The starting design was an antibody Fv directed at ThiS, a sulfur carrier protein from Shewanella.

Target: MIQITINQQLENINTNVVLTELLDNKGISHNSVALVVNQRIIPRSQWHEYVCQPNDNIEFFSAVAGG

Starting design: VH: EVKLQESGGGLVQPGGSLKLSCATSGFTFSYYWMYWVRQTPEKRLEWVAYIDDDGSSKYYPDTVKGRFTISRDNAKNTLYLQMSRLKSEDTAMYYCARLGIGLALDYWGQGTTVTVSS VL: DIVLTQSPSSLSASLGDTITITCHASQNINTRLSWYQQKPGNIPKLLIYKASTLETGVPSRFSGSGSGTGFTLTISSLQPEDIATYYCQQSESGPLTFGGGTKLEIK

Modelled complex:
């Protein structure tokens, strides 16, 4: 387990989780968000290779509201 | 030095069409979601379209859906807005803008004016 | 869509004053609120993002606060160059929406 921040909320996740898996686990469509990790834009083409690190600060903008 | 420059605005009659372009430089264009935002004569700011980083998802408010099409050419670092069936309510200054690291529009172009009148 | 309501719609103040502008969101937007300055004849410029983080190059007399549904932009020690219209904007969820603007004049 590692600790990260997602949209200003602390979460514990397994080690070796890539951004695509993180979004899948949260039920978020990959084409509906923009992602910023540690104040850097990570384009969707790189999400499958970015492994979440301890203390990563992840923020996203969702193109659609829930419901 | 991030730069955004719109072009293609002008005077058109109701029902007409225009295609706006936004030439970009100074950043990796293909990394960023991009927006078209317009400012009405009353100075209200309204979003009119946005597009994800590879162009696969496009979003519009009901007021322009079916009439406007946003697109991008990542090889040319250019954002587009195709406008058709223009109405007087579409009269505005049209800006392109980049969705930046703060999830805010951190860079805006100089704008291009669209005037729709009979 | 998330509606942002700014108040006041306009205000007039003197050089050196401290003024506040408010932005109310129709639902919880956490801290995903940005402020823009548009000086007369110019394009909008990002001042503040994430409710309180100043964009690079913005003078420290500008500050932002708030979370949830209520947000405030504060400008202290007003200068002549602060004549502008100020807009709030949310990025919590699509679509991005803007407040109606606050026009600031200096007497």
């Amino acid at each position: 387990m590692i600790q990260i921040t997602i949209n200003q909320q602390l979460e514990n996740i397994n080690t070796n989780v890539v951004l695509t898996e993180l979004l899948d686990n949260k039920g978020i469509s990959h084409n509906s968000v923009a992602l910023v990790v540690n104040q850097r834009i990570i384009p969707r083409s790189q999400w499958h290779e970015y492994v979440c690190q301890p203390n990563d600060n992840i923020e996203f903008f969702s193109a659609v509201a829930g419901g | 030095e991030v730069k955004l420059q719109e072009s293609g605005g002008g005077l058109v009659q109701p029902g007409g069409s225009l295609k706006l372009s936004c030439a970009t430089s100074g950043f990796t264009f293909s990394y960023y979601w991009m927006y078209w935002v317009r400012q009405t004569p009353e100075k209200r700011l309204e979003w009119v379209a946005y597009i994800d980083d590879d162009g696969s998802s496009k979003y519009y408010p009901d007021t322009v859906k079916g009439r406007f099409t946003i697109s991008r050419d990542n090889a040319k670092n250019t954002l587009y807005l195709q406008m058709s069936r223009l109405k007087s309510e579409d009269t505005a200054m049209y800006y392109c803008a980049r969705l930046g690291i703060g999830l805010a529009l951190d860079y805006w172009g100089q704008g291009t004016t669209v005037t729709v009148s009979s | 869509d998330i509606v942002l309501t700014q108040s006041p719609s306009s205000l007039s103040a003197s050089l050196g004053d401290t003024i506040t502008i408010t932005c109310h969101a129709s639902q919880n937007i956490n801290t995903r609120l940005s402020w823009y300055q548009q000086k007369p004849g110019n394009i909008p410029k990002l001042l503040i993002y994430k409710a309180s983080t100043l964009e690079t190059g913005v003078p420290s007399r500008f500050s932002g606060s708030g979370s949830g549904t209520g947000f405030t932009l504060t400008i202290s020690s007003l200068q002549p160059e602060d004549i502008a219209t100020y807009y709030c904007q949310q990025s919590e969820s699509g679509p991005l929406t803007f407040g109606g603007g606050t026009k600031l004049e200096i007497k």

Numbering runs sequentially along each chain, not by an antibody convention. All structures and binding effects were computed rather than measured, and may be mistaken.

The heavy-chain loops lay across target N31–A34 and Q39–Q46, with heavy-chain D52 and D54 forming salt bridges to target R44. Heavy-chain L103 and light-chain S91 and L96 gathered around target F61, while light-chain G94 hydrogen-bonded to neighbouring target S62, backbone to backbone.

## Variant 1: light-chain R32W/S93E

Light-chain R32 hydrogen-bonded to target N7 and the F60 backbone, while light-chain S93 only grazed target F61, S62 and A65. Seemingly, the R32W/S93E variant's predicted affinity was lower than the starting design's. No reliable pose emerged. Losing arginine's hydrogen bonds may have hurt, but either swap could have been responsible.

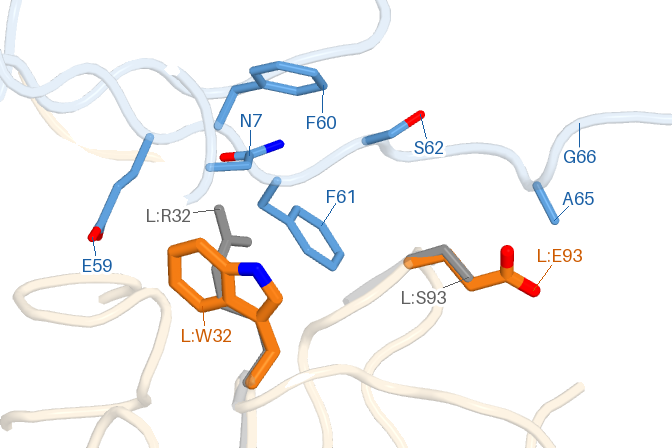
Light-chain R32W/S93E overlaid on the earlier pose near target N7, F60 and F61, with old side chains gray, new ones orange and target residues blue. Each close-up shows one of several predicted models, with close polar atoms joined by dashes; only those that persist from model to model count as bonds in the text.

## Variant 2: light-chain R32H/G94D

Histidine replaced light-chain R32, the partner of target N7 and F60, and aspartate replaced light-chain G94, the partner of target S62. For this variant, we'd expect binding to be far weaker than the starting design's. Its placement was uncertain. Histidine has less reach than arginine, and aspartate may have crowded the backbone pairing.

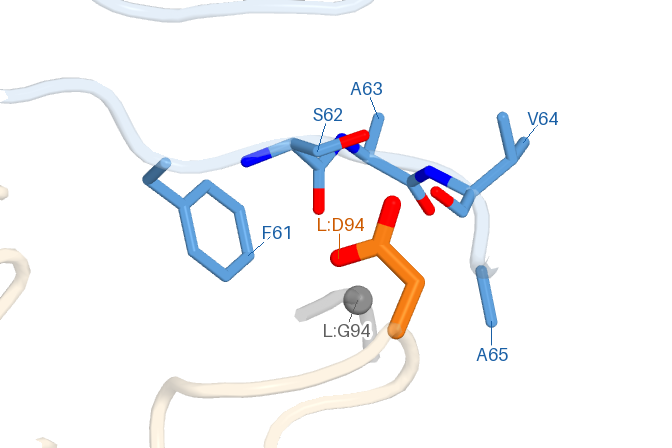
Light-chain G94D overlaid on the earlier pose beside target F61–A65.

## Variant 3: heavy-chain Y31A/Y32G

Heavy-chain Y31 rested on target P43 and hydrogen-bonded to Q46; heavy-chain Y32 lay against target I41. The predicted effect of Y31A/Y32G on affinity was detrimental. No dependable structure was obtained, but removing two aromatic rings probably sacrificed useful packing.

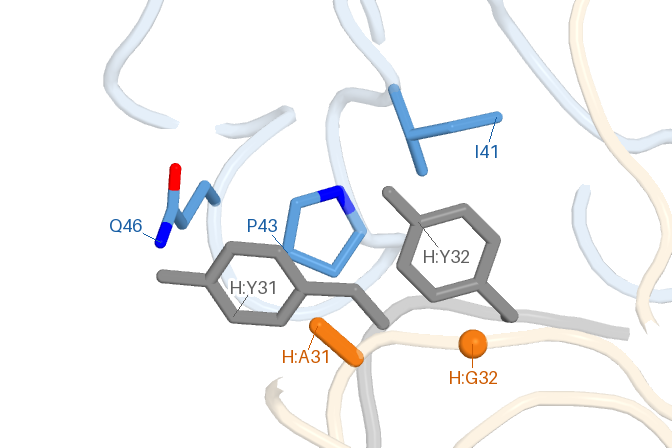
Heavy-chain Y31A/Y32G overlaid on the earlier pose near target I41, P43 and Q46.

## Variant 4: light-chain K50Y

Light-chain K50, in CDR-L2, formed a salt bridge with target E59. With K50Y, the binder was predicted to be on par with the starting design, which remained the current lead. Tyrosine packed against target E59, and light-chain R32 took up a salt bridge to that glutamate, perhaps compensating for the lysine. Heavy-chain I101 lost its contact with target Q39.

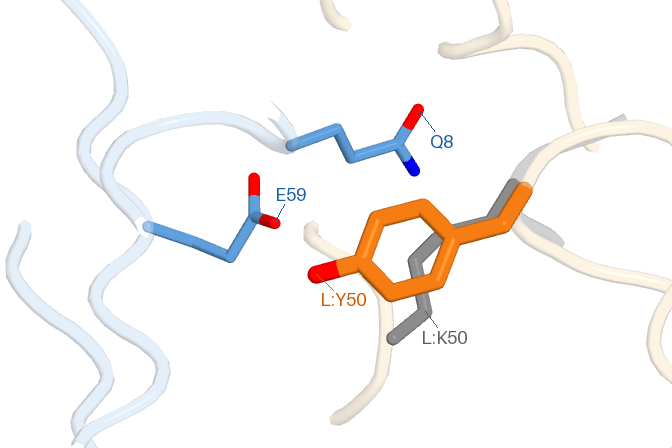
Light-chain K50Y with target Q8 and E59.

## Variant 5: heavy-chain Y50V/light-chain G94H

Heavy-chain Y50 lay against target A63 and hydrogen-bonded to its backbone, next to the bond between light-chain G94 and target S62. The Y50V/G94H variant's computed affinity appeared lower than the current lead's. Its pose was unresolved; either swap could have disturbed the hold on this stretch of target backbone.

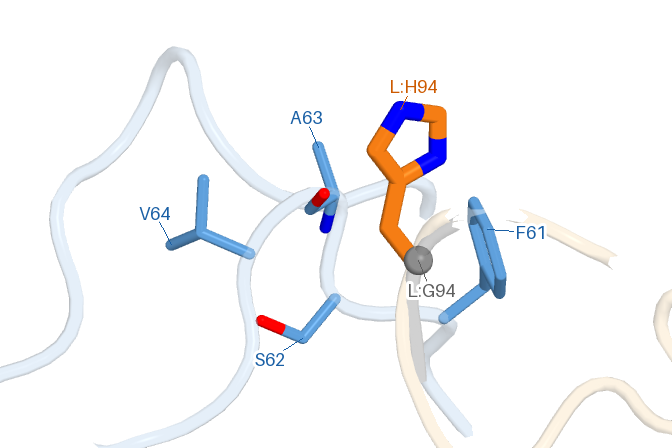
Light-chain G94H overlaid on the earlier pose beside target F61–V64.

## Variant 6: heavy-chain I101F/light-chain K50R

Heavy-chain I101 touched target Q39, and light-chain K50 paired with target E59. For I101F/K50R, binding was expected to be weaker than the current lead's. Both swaps added bulk while preserving chemical character, but without a trustworthy pose the cause remained unclear.

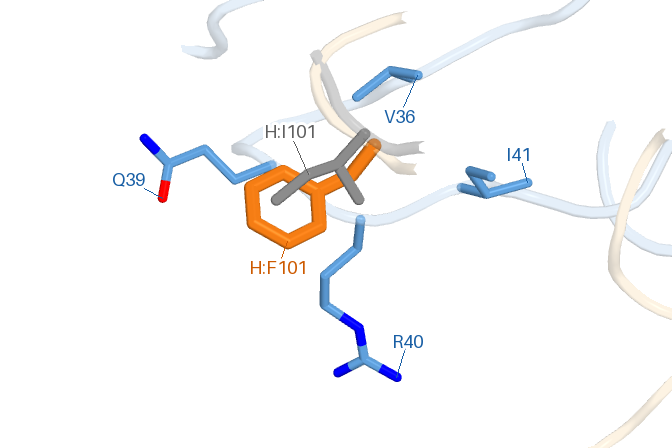
Heavy-chain I101F with target V36, Q39, R40 and I41.

## Variant 7: heavy-chain S57W/light-chain P95I

Heavy-chain S57, in CDR-H2, hydrogen-bonded to the backbone of target N31; light-chain P95, in CDR-L3, had no lasting target contact. The predicted effect of S57W/P95I on affinity was strongly beneficial, and this variant became the current lead.

Tryptophan covered target S32, V33, S62 and A63, and isoleucine reached target V64. The pose shifted: heavy-chain W33 left target S32 and V33 and replaced heavy-chain Y32 against target I41, while heavy-chain R98 approached the similarly charged target R40. Small target residues leave room for large nonpolar partners, so added burial plausibly explained the gain, though neither swap was tested alone.

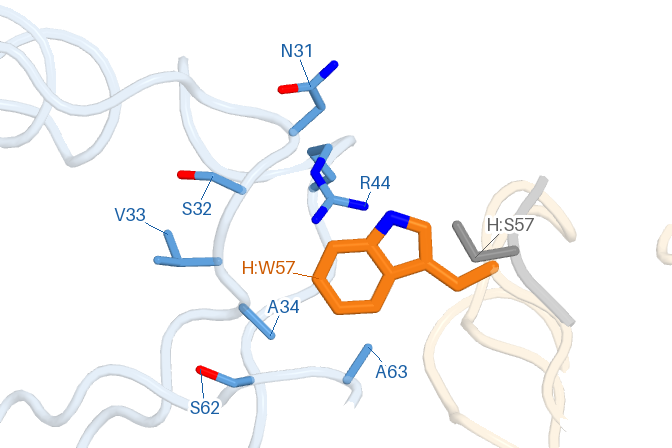
Heavy-chain S57W near target N31–A34, S62 and A63, with the old binder overlaid on the new pose.

## Variant 8: heavy-chain L103G/light-chain S91F

Heavy-chain L103, in CDR-H3, now nestled against target V36, I41 and F61, while light-chain S91 only brushed F61. L103G/S91F was predicted to make a far poorer binder than the current lead. Glycine merely skimmed target Q39, and phenylalanine scarcely reached target I41 and F61. Heavy-chain Y50 also lost its hold on target A63. The added ring apparently could not replace leucine on this hydrophobic patch.

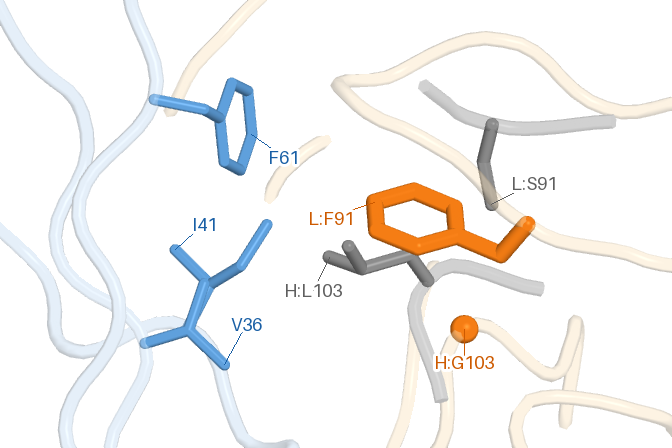
Heavy-chain L103G/light-chain S91F with target V36, I41 and F61.

## Variant 9: heavy-chain W33F

Heavy-chain W33, in CDR-H1, sat against target A34, I41 and F61. Seemingly, the W33F variant's modelled affinity was far lower than the current lead's. It could not be placed reliably, so no contacts were available to explain why the smaller ring fared poorly in this background.

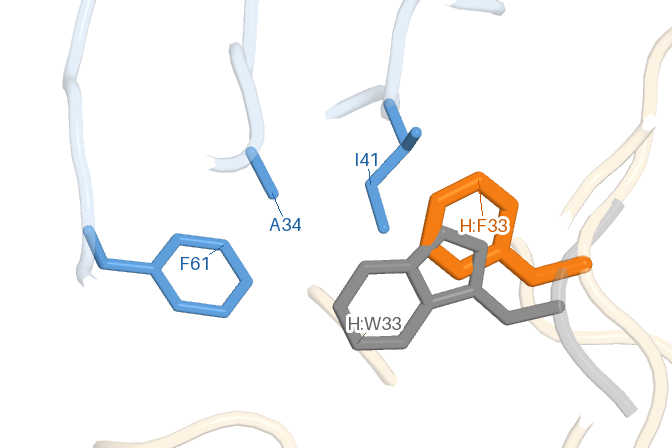
Heavy-chain W33F with target A34, I41 and F61.

## Variant 10: light-chain S93E

Light-chain S93 now lay against target V64 and A65 and hydrogen-bonded to the A65 backbone. For S93E, we'd expect weaker binding than the current lead's. Glutamate rested on target F61 instead. Light-chain G94 lost its backbone bonds to target S62 and A63, and heavy-chain L103 left target F61. A small serine probably let the loop lie closer to the target backbone.

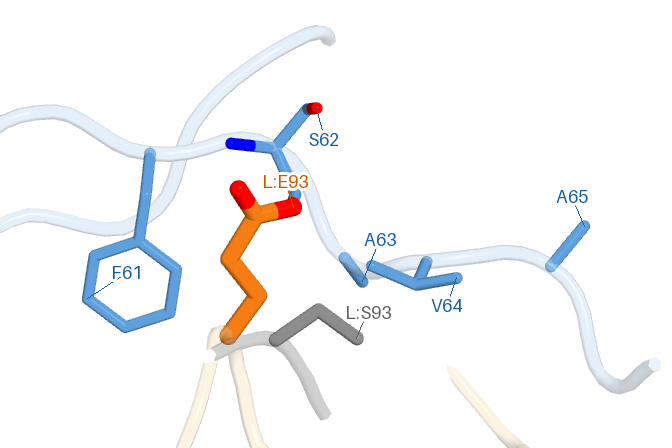
Light-chain S93E beside target F61–A65.

## Variant 11: heavy-chain D53E

Heavy-chain D53, in CDR-H2, touched target P43 and hydrogen-bonded to the backbone of target R44. The computed effect of D53E on affinity was beneficial, and the swap was carried forward. Glutamate kept both contacts and added a salt bridge to R44. Its extra methylene likely brought the carboxylate within reach of the positive charge.

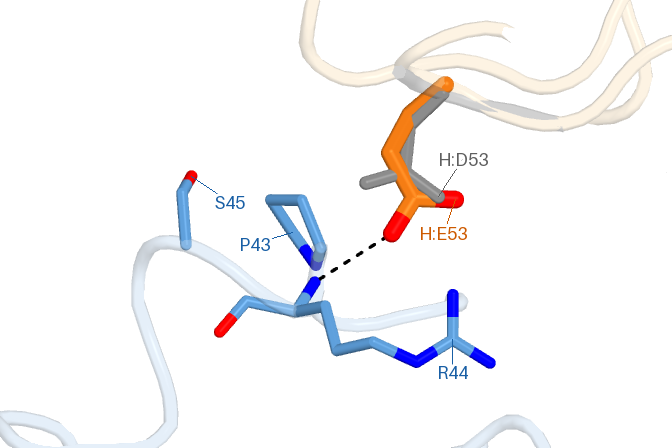
Heavy-chain D53E with target P43, R44 and S45.

## Variant 12: heavy-chain I101T/light-chain G94E

Heavy-chain I101 leaned on target Q39 and R40, and light-chain G94 paired with the backbone of target S62 and A63. I101T/G94E was predicted to give a much poorer binder than the current lead. Threonine retained only glancing contact, while glutamate met target V64 in place of the backbone bonds. Heavy-chain Y50 and Y59 also stopped packing against target A63. Losses at both swapped sites may have contributed.

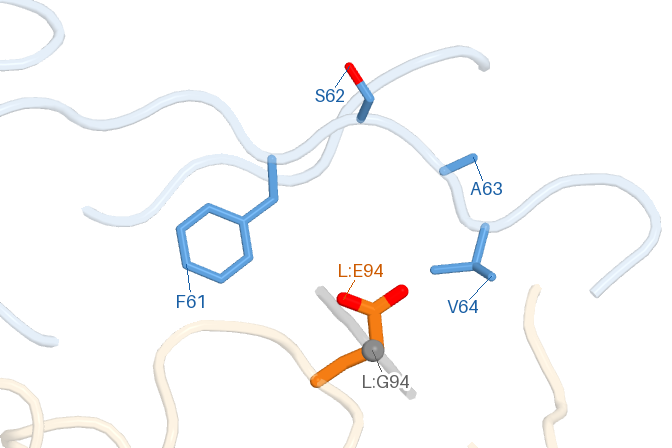
Light-chain G94E beside target F61–V64.

## Variant 13: light-chain S93F/I95V

Light-chain S93 held target V64 and A65, and light-chain I95 also touched V64. The S93F/I95V variant's predicted affinity appeared far lower than the current lead's. Phenylalanine settled on target F61, as glutamate had, and the shorter valine found no consistent partner. Heavy-chain Y31 and Y50 lost hydrogen bonds too. Together, the swaps seemed to loosen CDR-L3 from the target's tail.

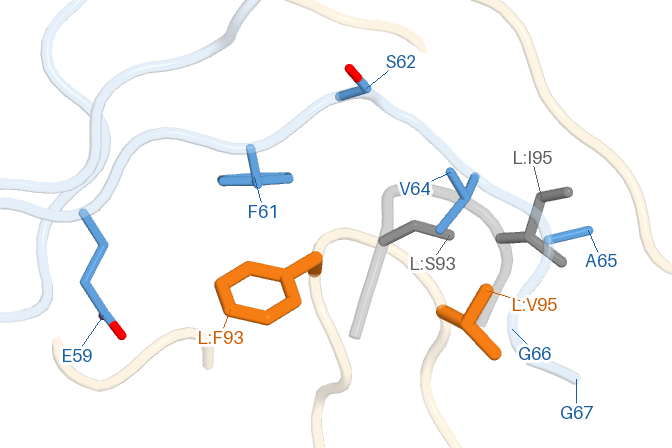
Light-chain S93F/I95V with target F61, V64 and A65.

## Variant 14: heavy-chain Y50N/Y59M

Heavy-chain Y50 packed against target A63 and bonded to its backbone; heavy-chain Y59 covered target A63 and V64. For Y50N/Y59M, binding was expected to be far weaker than the current lead's. Asparagine made no persistent contact, and methionine touched target G67 instead. The two rings probably provided a broad surface for the tail that these replacements could not jointly reproduce.

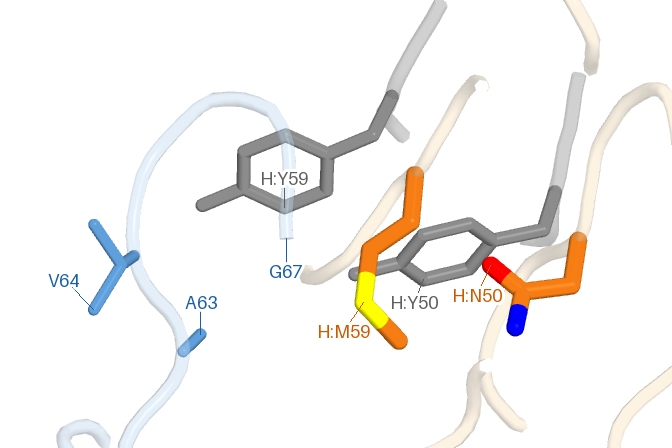
Heavy-chain Y50N/Y59M with target A63, V64 and G67.

## Variant 15: heavy-chain W33F/K58I

Heavy-chain W33 still contacted target A34, I41 and F61, whereas heavy-chain K58 had no regular target partner. The predicted effect of W33F/K58I on affinity was beneficial, and both swaps entered the current lead.

Phenylalanine kept tryptophan's partners, and isoleucine made no sustained target contact. Neighbouring heavy-chain W57 traded target S32 for A34 and gained a hydrogen bond to the backbone of target N31. W33F alone had fared far worse, so context evidently mattered. K58I may have adjusted CDR-H2, but heavy-chain E53 had also arrived since then, and the contacts did not settle the cause.

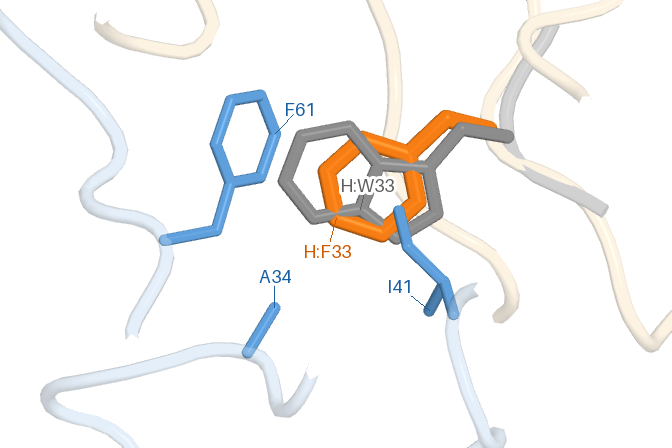
Heavy-chain W33F beside target A34, I41 and F61.

## Variant 16: light-chain G94F

Light-chain G94 retained its backbone bonds to target S62 and A63. G94F was predicted to yield a poorer binder than the current lead. The ring contacted target A34, I41, F61 and A63, but the backbone bonds disappeared. Heavy-chain F33 lost target A34 and F61, and heavy-chain Y50 no longer packed against target A63. The new ring apparently competed for surface that the heavy chain already covered.

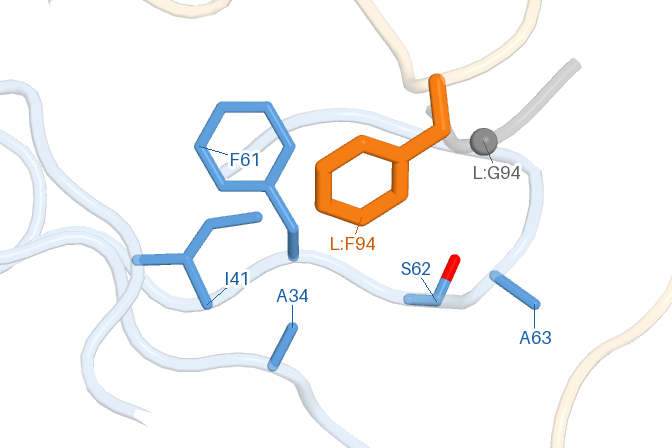
Light-chain G94F with target A34, I41 and F61–A63.

## Variant 17: heavy-chain D106Y/light-chain K50W

Heavy-chain D106 lightly touched target R40, and light-chain K50 now rested against target Q39. Seemingly, the D106Y/K50W variant's computed affinity was far lower than the current lead's. No convincing pose was found. Replacing two charged residues with bulky rings may have suited this polar edge poorly.

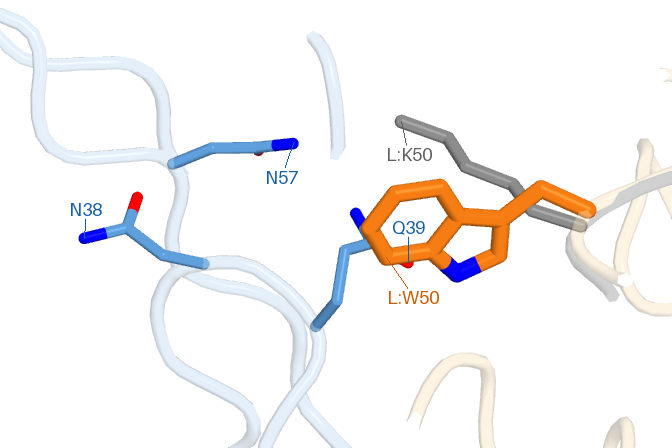
Light-chain K50W overlaid on the earlier pose near target N38, Q39 and N57.

## The final design and what the predictions favored

Variant 15 was the best overall, with predicted binding far stronger than the starting design's and a confidently modelled interface. It carried heavy-chain W33F/D53E/S57W/K58I and light-chain P95I.

Final design: VH: EVKLQESGGGLVQPGGSLKLSCATSGFTFSYYFMYWVRQTPEKRLEWVAYIDEDGSWIYYPDTVKGRFTISRDNAKNTLYLQMSRLKSEDTAMYYCARLGIGLALDYWGQGTTVTVSS VL: DIVLTQSPSSLSASLGDTITITCHASQNINTRLSWYQQKPGNIPKLLIYKASTLETGVPSRFSGSGSGTGFTLTISSLQPEDIATYYCQQSESGILTFGGGTKLEIK

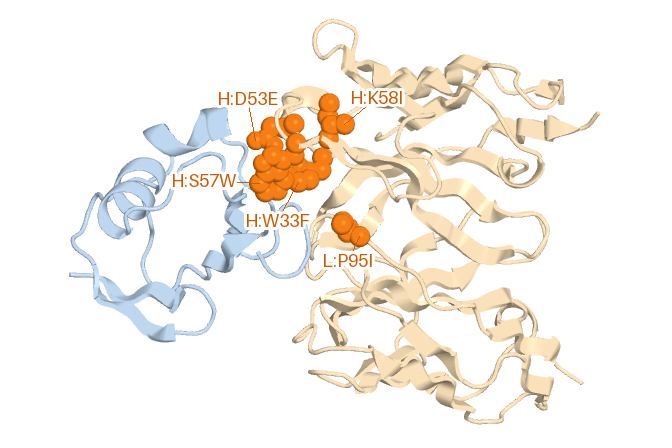
The final complex, with the target pale blue, the binder pale orange and side chains that differ from the start as orange spheres.

The predictions favored nonpolar cover for target A34, V36, I41 and F61, supplied by heavy-chain L103 and an aromatic ring at heavy-chain position 33, where the preferred ring depended on context. Around target P43–Q46, they favored keeping heavy-chain Y31 and presenting acids to target R44, with glutamate preferred to aspartate at heavy-chain position 53.

Along target S62–A65, they favored large side chains around a close backbone pairing. Heavy-chain Y50, W57 and Y59 and light-chain I95 provided packing, while the small light-chain S93 and G94 provided hydrogen bonds. Much of the evidence for the packing residues came from paired swaps, leaving their individual shares uncertain.

The predictions argued against stripping away interface rings or the central leucine, and against enlarging light-chain S93 or G94. Every variant that enlarged either fared worse, even when the new side chain found contacts of its own.